Scientist: The target is a YCII-related domain-containing protein from the Rhizobium/Agrobacterium group.

Target sequence: MLAIRFALSDPAKADERNALVDEHKAHLRSGHVSILQSGPINDASGVYCGGVVVASVGSMDEMRQFSERDPFVMHGVYSSVSIYEWRPTISNRD

Starting nanobody, numbered sequentially along the chain: DVQLVESGGGLVQPGGSLRLSCAASESISSIYSIAWYRQGPGEQRELVAVIFSTGKTAYADSVKGRFTISRDNAKNMVYLLMSNLRPEDTAVYYCNRDTRSPWGQGTQVTVSS

Structure prediction before any mutation:
């Protein structure tokens, strides 16, 4: 199944984010879940405000366990985390 | 194919200390993170501490300032130094590399007068 994690960064935690970005990237590359896509998101003003991960998982609990070990989650860099099953019904290739 | 074996648990009085060990069957230098978890009686398993290949660490709020995770790549060991132990730290402790790895037997920590 596919899962999506939507996360918003706390703008007050920019220093913590900068200190932990390498650990965060290592977590994403760890193989903890099979990541299809991952990337930062920007708000309407073009300012970084968080990140999205789309992954292939065996269960939704697997995606939750992946997220809780993320240094950005453990250190409160992400102020909001939402996890959903993602069921794509339309998929267009560029 | 890394196997992880927990050891070092025991019975300790409140305020005491223990060091848990996680022995790896092969090199841990390429493993991006290793974590300690714990499971108390009738509870779900909870994340306690993580150490990354960079040497940086992260802790659950309930153990910050009392527990220290460390790694020794030359010995293929990860440690959890637990200080100022409380009865609520009583649990079976597990170490784990990623979600696809089977859980080990764990090591029992009991904090009781």
């Amino acid at each position: 199944m596919l899962a999506i994690r939507f996360a918003l960064s706390d703008p007050a935690k920019a220093d913590e984010r900068n200190a932990l970005v390498d650990e965060h990237k290592a977590h994403l590359r760890s193989g903890h879940v099979s990541i299809l896509q991952s990337g930062p998101i920007n708000d309407a003003s073009g300012v970084y405000c968080g990140g999205v991960v789309v992954a292939s998982v065996g269960s939704m609990d697997e995606m939750r366990q992946f997220s809780e070990r993320d240094p950005f989650v453990m250190h409160g860099v992400y102020s909001s985390v939402s996890i959903y099953e993602w069921r794509p019904t339309i998929s267009n290739r560029d | 194919d890394v196997q992880l074996v927990e050891s070092g648990g025991g019975l300790v009085q409140p305020g005491g200390s223990l060091r848990l060990s996680c022995a790896a069957s092969e090199s841990i230098s390429s493993i991006y993170s290793i974590a300690w978890y714990r499971q108390g009686p009738g509870e779900q398993r909870e994340l306690v501490a993580v150490i990354f290949s960079t040497g940086k660490t992260a802790y659950a709020d309930s153990v910050k300032g009392r527990f220290t995770i460390s790694r020794d790549n030359a010995k293929n060991m990860v440690y959890l130094l637990m200080s100022n132990l409380r009865p609520e730290d009583t649990a079976v402790y597990y170490c784990n590399r990623d979600t696809r790895s089977p859980w080990g037997q764990g090591t029992q920590v009991t904090v009781s007068s």

All structures and binding effects here are a model's predictions, with nothing measured in an assay.

What happens with Y59N and N96V in the binder?

Colleague: That variant is predicted to bind more weakly, so the starting design remains the incumbent. Y59 in CDR2 grazes target M74, whereas N59 grazes target A19. In CDR3, valine loses N96's faint contact with target R69. Such marginal contacts don't explain the decline.

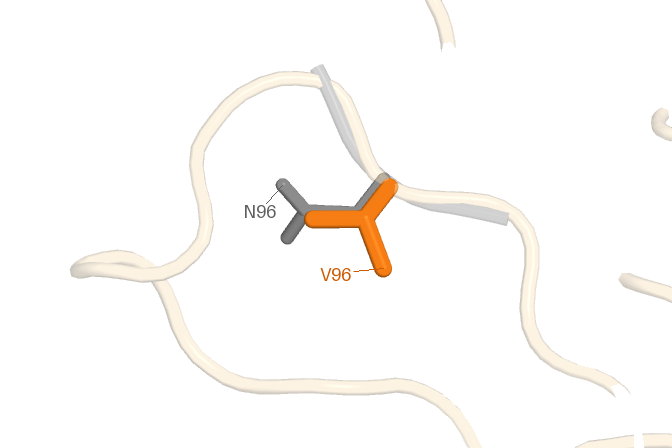
N96V, with the old binder laid onto the new pose and no target residue near enough to draw; close-ups show old side chains in gray, new ones in orange and target residues in blue. Each close-up shows one of several predicted models, with close polar atoms joined by dashes; only those that persist from model to model count as bonds in the text.

Scientist: How about A35V with D98R?

Colleague: They are predicted to weaken binding. The nanobody sits differently: CDR1 position 35 goes from brushing target R69 to packing on target H75, and CDR3 position 98 leaves target H32 for M74. The larger side chains or the reversed charge may disfavor the original placement.

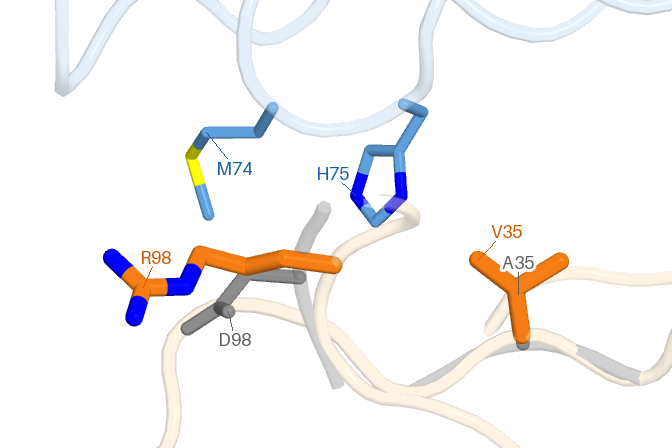
D98R and A35V near target M74 and H75, with the old binder laid onto the new pose.

Scientist: And I34D with T99A?

Colleague: Predicted binding is essentially unchanged, and the incumbent stays. CDR1 position 34 only skims target R69 either way. In CDR3, T99's hydrogen bond to the backbone of target H32 gives way to alanine packing on H32 and R69, which may compensate.

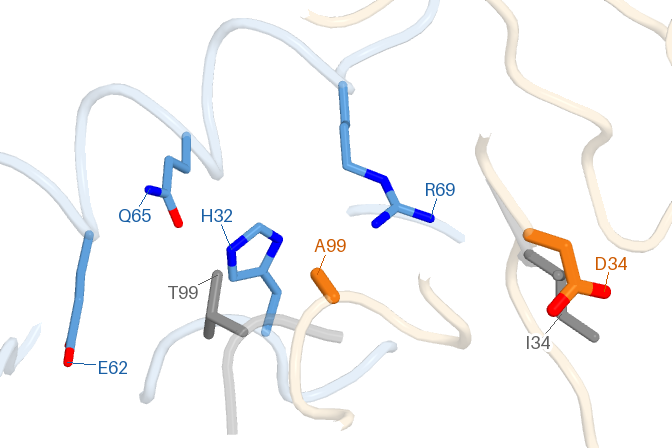
T99A and I34D with target H32, E62, Q65 and R69.

Scientist: What do S33T and F52S do?

Colleague: The variant is predicted to bind more weakly. In CDR1, S33 hydrogen-bonds to target R69, but in the altered pose T33 bonds to target H75 and lies against L20 and E23. In CDR2, F52 rests on target E23 and P71, while serine keeps only E23. Losing the ring against proline may help unseat the binder.

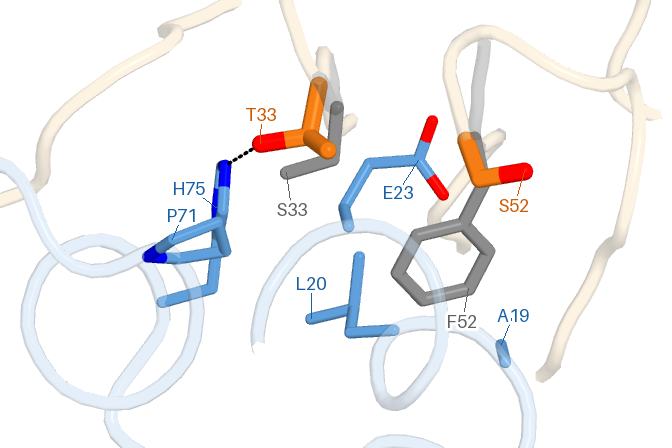
S33T and F52S near target L20, E23, P71 and H75, with the old binder laid onto the new pose.

Scientist: What about S33E alone?

Colleague: It is predicted to strengthen binding, and becomes the incumbent. Serine's hydrogen bond to target R69 is replaced by a salt bridge, and the glutamate also hydrogen-bonds to target H27 and packs on both residues. Its extra reach and negative charge probably suit this arginine and histidine patch. Binder R100 also gains a bond to the backbone of target H32.

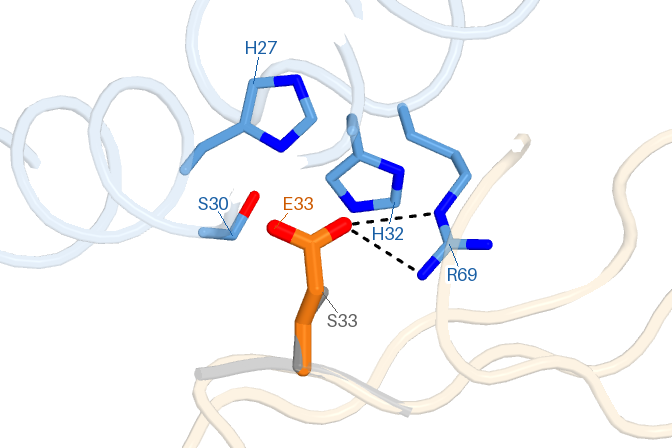
S33E with target H27, S30, H32 and R69.

Scientist: On that background, T54F and T99V?

Colleague: Predicted binding is far weaker, with no reliable pose. In the incumbent, T54 in CDR2 packs on and hydrogen-bonds to target E23, and T99 lies against target Q65. Both mutations remove a hydroxyl, but the new contacts are unknown, so neither can be singled out.

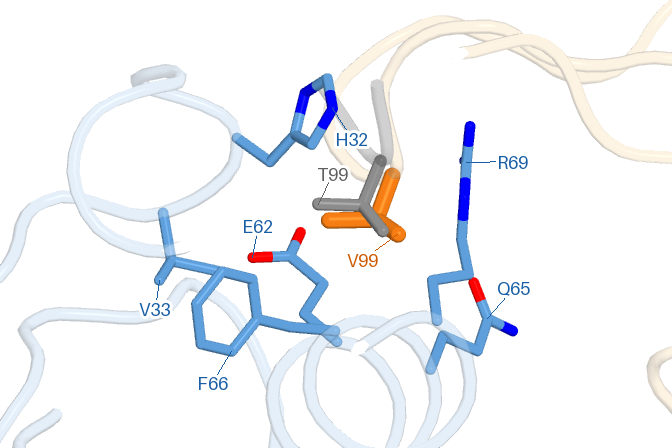
T99V with target H32, E62, Q65 and R69.

Scientist: And T54F paired with V50A?

Colleague: This pair is also predicted to weaken binding greatly, leaving the placement uncertain. It shortens V50, which rests on target M74 from CDR2, and removes T54's side-chain bond to target E23. The cost may depend on the surrounding loop as much as on either residue.

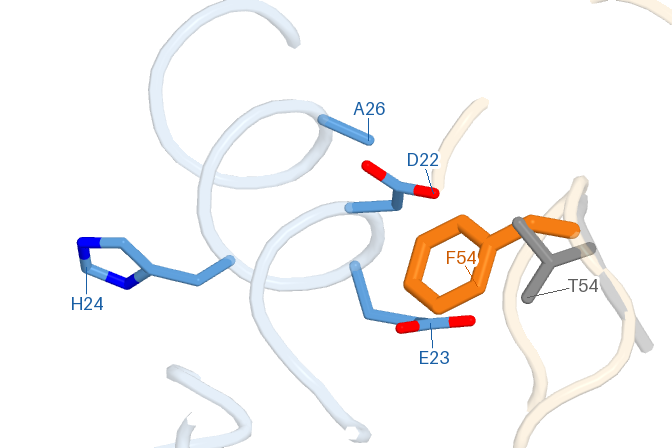
T54F near target D22, E23, H24 and A26, with the variant laid onto the earlier design's pose.

Scientist: How do E33F and F52L fare?

Colleague: They are predicted to bind much more weakly, and no convincing complex emerges. Phenylalanine cannot reproduce E33's salt bridge to target R69 or its bond to H27, and leucine lacks the flat ring that F52 lays on target E23 and P71. Either loss could matter.

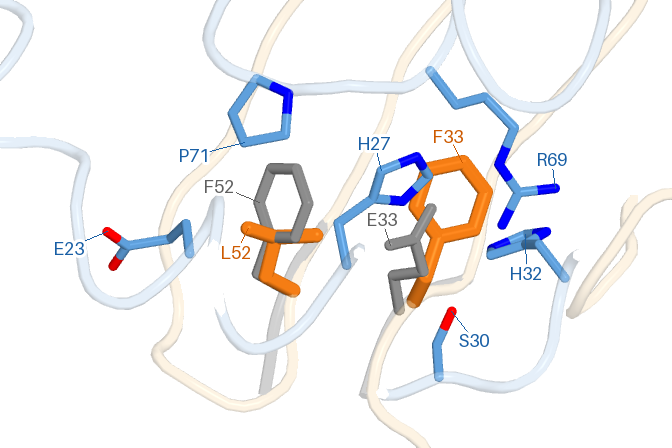
E33F and F52L near target E23, H27, R69 and P71, with the variant laid onto the earlier design's pose.

Scientist: What about R97D and T99L in CDR3?

Colleague: Predicted binding stays about level, so the incumbent stands. Position 97 bonds to target R69 through its backbone, which may be why it tolerates a charge reversal. L99 keeps the contact with target Q65 and adds packing and a backbone bond to H32. Binder N96 and R100 gain bonds too, but binder Y32 loses target R29 and S30, and D98 loses target H32. The changes seem to cancel.

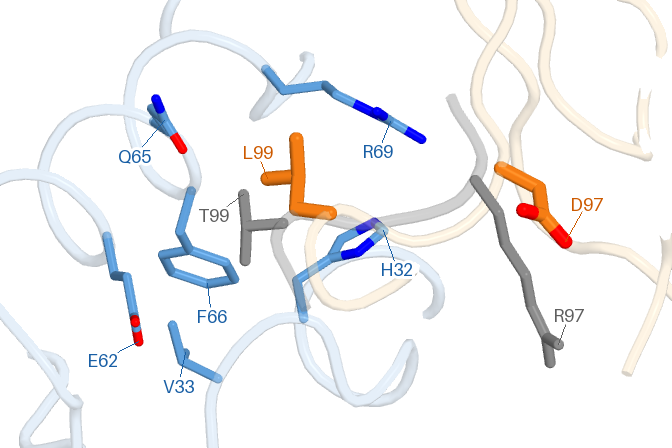
T99L and R97D with target H32, E62, Q65 and R69.

Scientist: And S53A with T54L in CDR2?

Colleague: This variant is predicted to bind more tightly and takes over as incumbent. S53 has no stable contact, whereas A53 bonds to target E23 through its backbone. L54 trades threonine's side-chain bond for a backbone bond to E23 and extends its packing to target D22. Binder G55 bonds to E23 as well. Binder K56 gains target L20 but loses its E23 salt bridge and its bond to A19. The loop's backbone appears to grip the glutamate, though the credit can't be divided between the mutations.

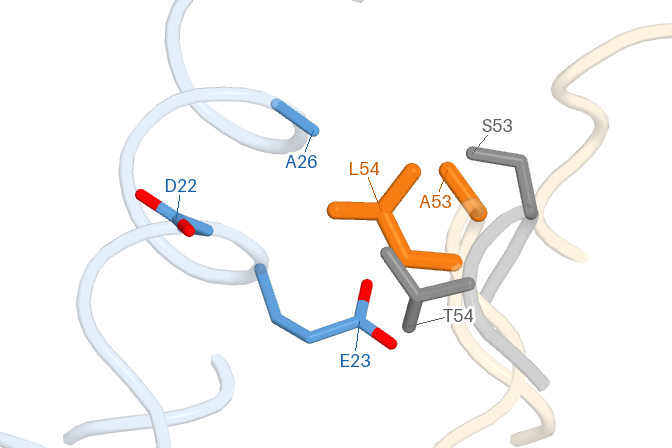
T54L and S53A with target D22, E23 and A26.

Scientist: What comes of V50Q and T57H?

Colleague: Binding is predicted to weaken sharply, with no dependable pose. Glutamine puts a longer, polar group where V50 meets target M74, plausibly a poor match for methionine. CDR2's T57 bonds to target H75 through its backbone, which a bulky histidine might displace.

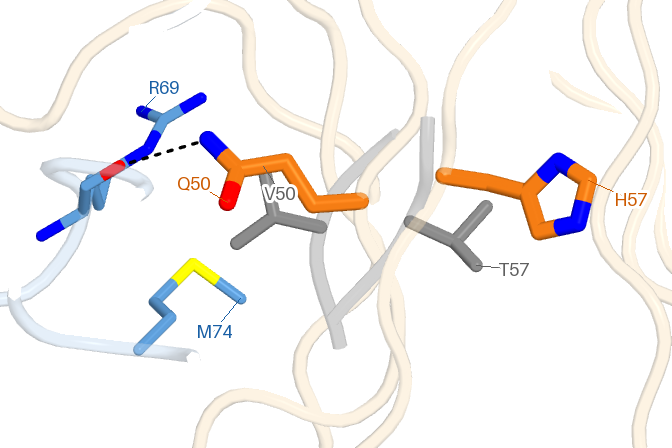
V50Q and T57H with target R69 and M74.

Scientist: And D98F by itself?

Colleague: That single mutation is predicted to weaken binding drastically, and the binder's position becomes unclear. D98 packs on target H32. A small, acidic side chain may suit that spot or support CDR3's shape in a way a large hydrophobic ring cannot.

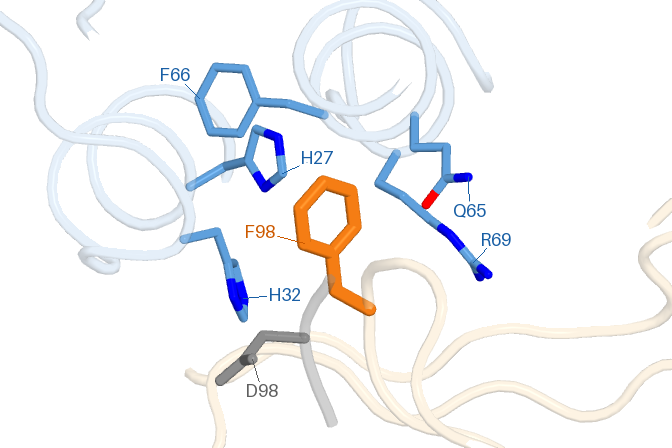
D98F with target H27, H32, Q65 and R69.

Scientist: How about I31S and L54F?

Colleague: The pair is predicted to bind more tightly, making it the incumbent. CDR1 position 31 has no lasting target contact before or after. F54 keeps leucine's packing on target D22 and E23 and the backbone bond to E23, and it reaches A26 too, although F52 loses target M74. The ring may cover more of the helix, but I31S could contribute indirectly.

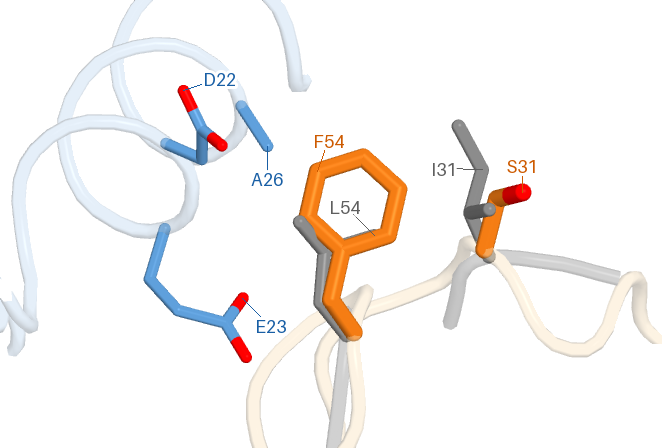
L54F and I31S with target D22, E23 and A26.

Scientist: Why would F54 fare differently from before?

Colleague: Context, presumably. It now sits beside A53, in a loop already holding target E23 through its backbone, and its partner mutation differs.

Scientist: What about D98F together with T99V?

Colleague: It is predicted to bind far more weakly, without a trustworthy pose. D98's contact with target H32 is again at stake, and valine cannot make the hydrogen bond T99 now forms with target Q65. D98F was damaging alone, so it may be enough to explain this.

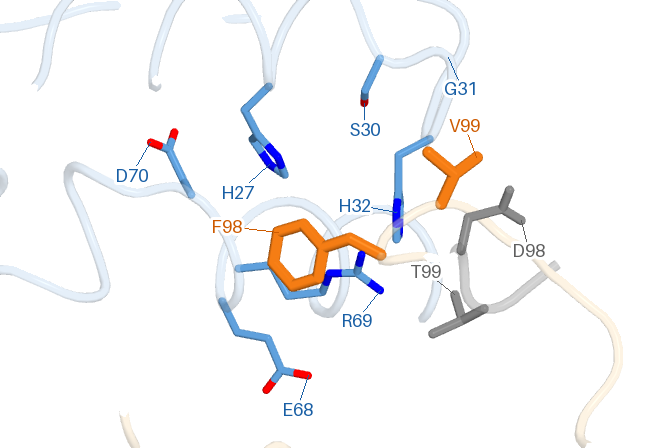
T99V and D98F near target H27, H32 and R69, with the variant laid onto the earlier design's pose.

Scientist: And I34M with V50A?

Colleague: These are predicted to strengthen binding, and both pass into the incumbent. M34 just reaches target R69, where isoleucine has no steady contact. A50 still packs on target M74, and F52 regains that methionine, perhaps because alanine leaves more room. Binder N96 gains a bond to target Q65. E33 packs on target H27 again but loses its R69 salt bridge, and F54 loses target A26. V50A was in a much weaker variant earlier, so context seems to matter here too.

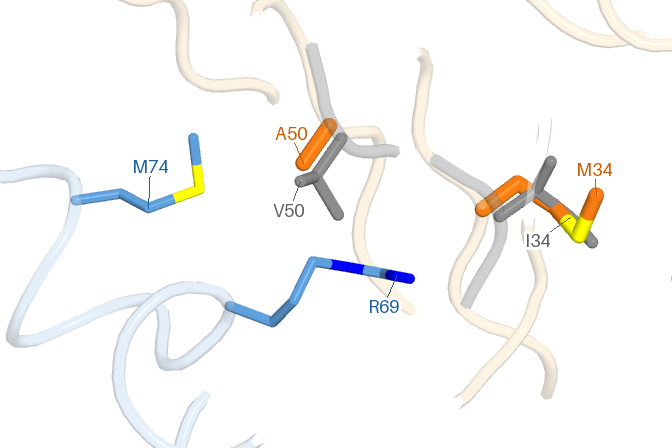
V50A and I34M with target R69 and M74.

Scientist: What do F52H and D98T do?

Colleague: Much weaker binding is predicted, and the pose is unresolved. F52 now spans target E23, P71 and M74, a largely nonpolar patch that a smaller, polar histidine may cover poorly. Threonine also removes D98's charge beside target H32.

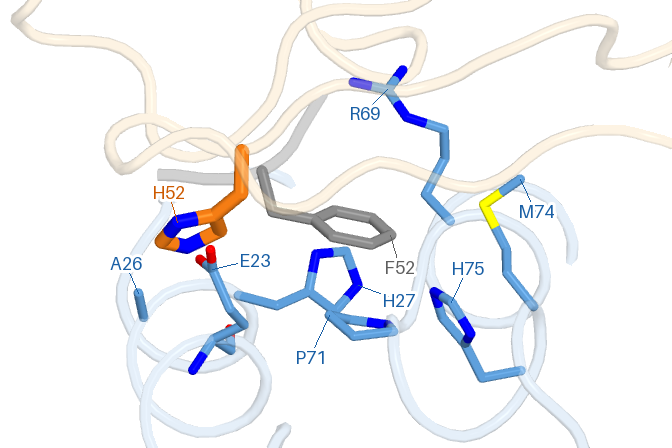
F52H near target E23, P71 and M74, with the variant laid onto the earlier design's pose.

Scientist: And E33Y with K56T?

Colleague: The variant is predicted to bind much more weakly, with no credible placement. E33 hydrogen-bonds to target H27, at both side chain and backbone, and to H32, a network that tyrosine is unlikely to preserve. In CDR2, threonine lacks the long chain that K56 lays on target L20 and E23.

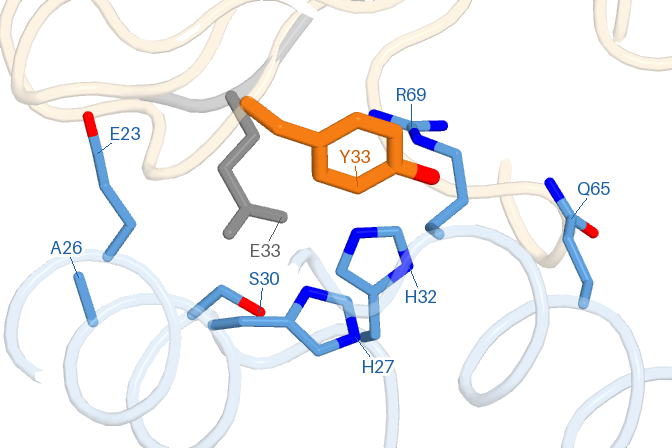
E33Y near target H27, H32 and R69, with the variant laid onto the earlier design's pose.

Scientist: How about A35G and F52Y?

Colleague: They are predicted to weaken binding severely, and the model finds no firm pose. Glycine removes the methyl that A35 now rests on target R69. Tyrosine adds a hydroxyl to the ring contacting target E23, P71 and M74, where there may be little space for it.

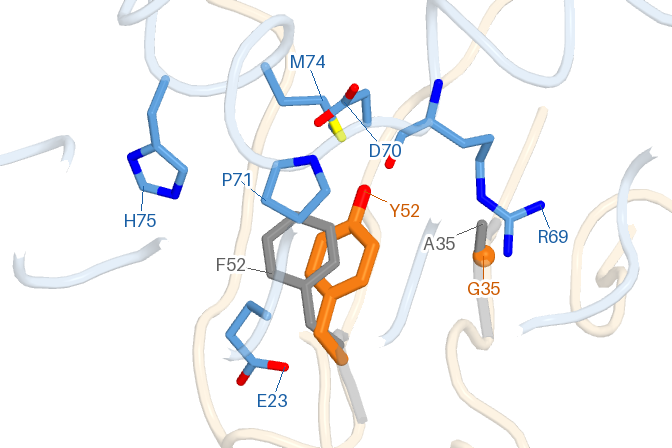
F52Y and A35G near target E23, R69, P71 and M74, with the variant laid onto the earlier design's pose.

Scientist: And F52L with D98E?

Colleague: Predicted binding is again far weaker and the pose uncertain, so the incumbent holds. Leucine keeps the hydrophobicity against target P71 and M74, and glutamate keeps the charge beside target H32. Shape and length therefore seem to matter at one or both positions.

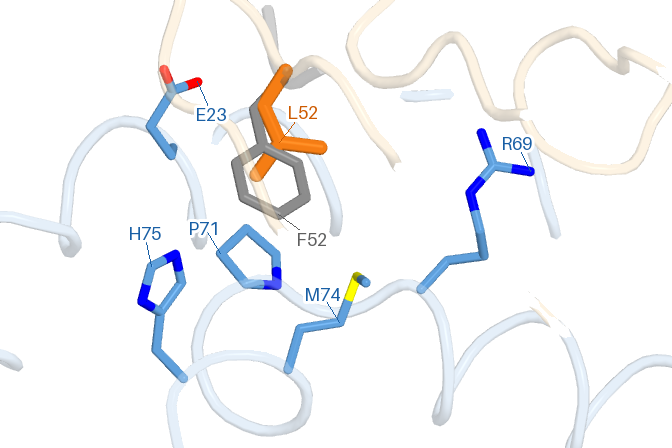
F52L near target E23, P71 and M74, with the variant laid onto the earlier design's pose.

Scientist: Which design comes out best overall?

Colleague: The one carrying I31S, S33E, I34M, V50A, S53A and T54F. It is predicted to bind far more tightly than the start, with a confidently modelled interface.

Its sequence is: DVQLVESGGGLVQPGGSLRLSCAASESISSSYEMAWYRQGPGEQRELVAAIFAFGKTAYADSVKGRFTISRDNAKNMVYLLMSNLRPEDTAVYYCNRDTRSPWGQGTQVTVSS

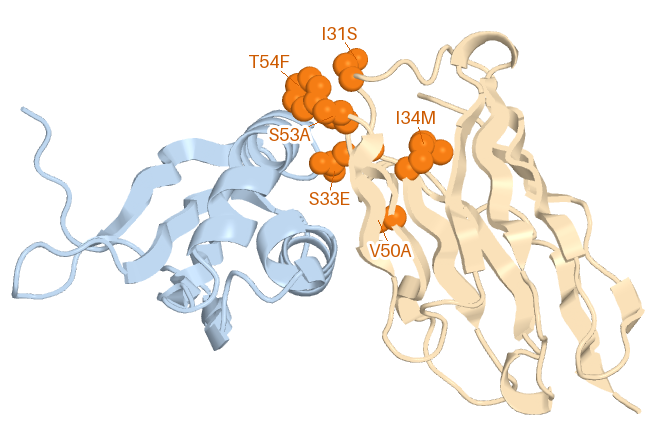
The final complex, with the target pale blue, the binder pale orange and side chains that differ from the start as orange spheres.

Scientist: So what does this target want from a binder?

Colleague: The predictions favor glutamate at binder position 33, bonding to target H27 and H32. That is the only gain traced to a single mutation. They favor a CDR2 whose backbone at 53 to 56 holds target E23, with alanine at 53 and leucine or phenylalanine at 54 against target D22 and E23. Target M74 suits a nonpolar surround of binder L47, a small A50, A58 and F52, whose ring also covers target P71. Binder Y37 and N96 supply hydrogen bonds to target Q65 and R69, while binder D98 and T99 sit against target H32.

Positions 97 and 99 appear to allow some variation. The predictions argue against phenylalanine at 98, and more tentatively against aromatics at 33, glutamine at 50 and other replacements of F52 or D98, since those appear only in pairs. They also favor judging a mutation in context: A50 and F54 feature in much weaker variants early on, yet both belong to the design predicted to bind best.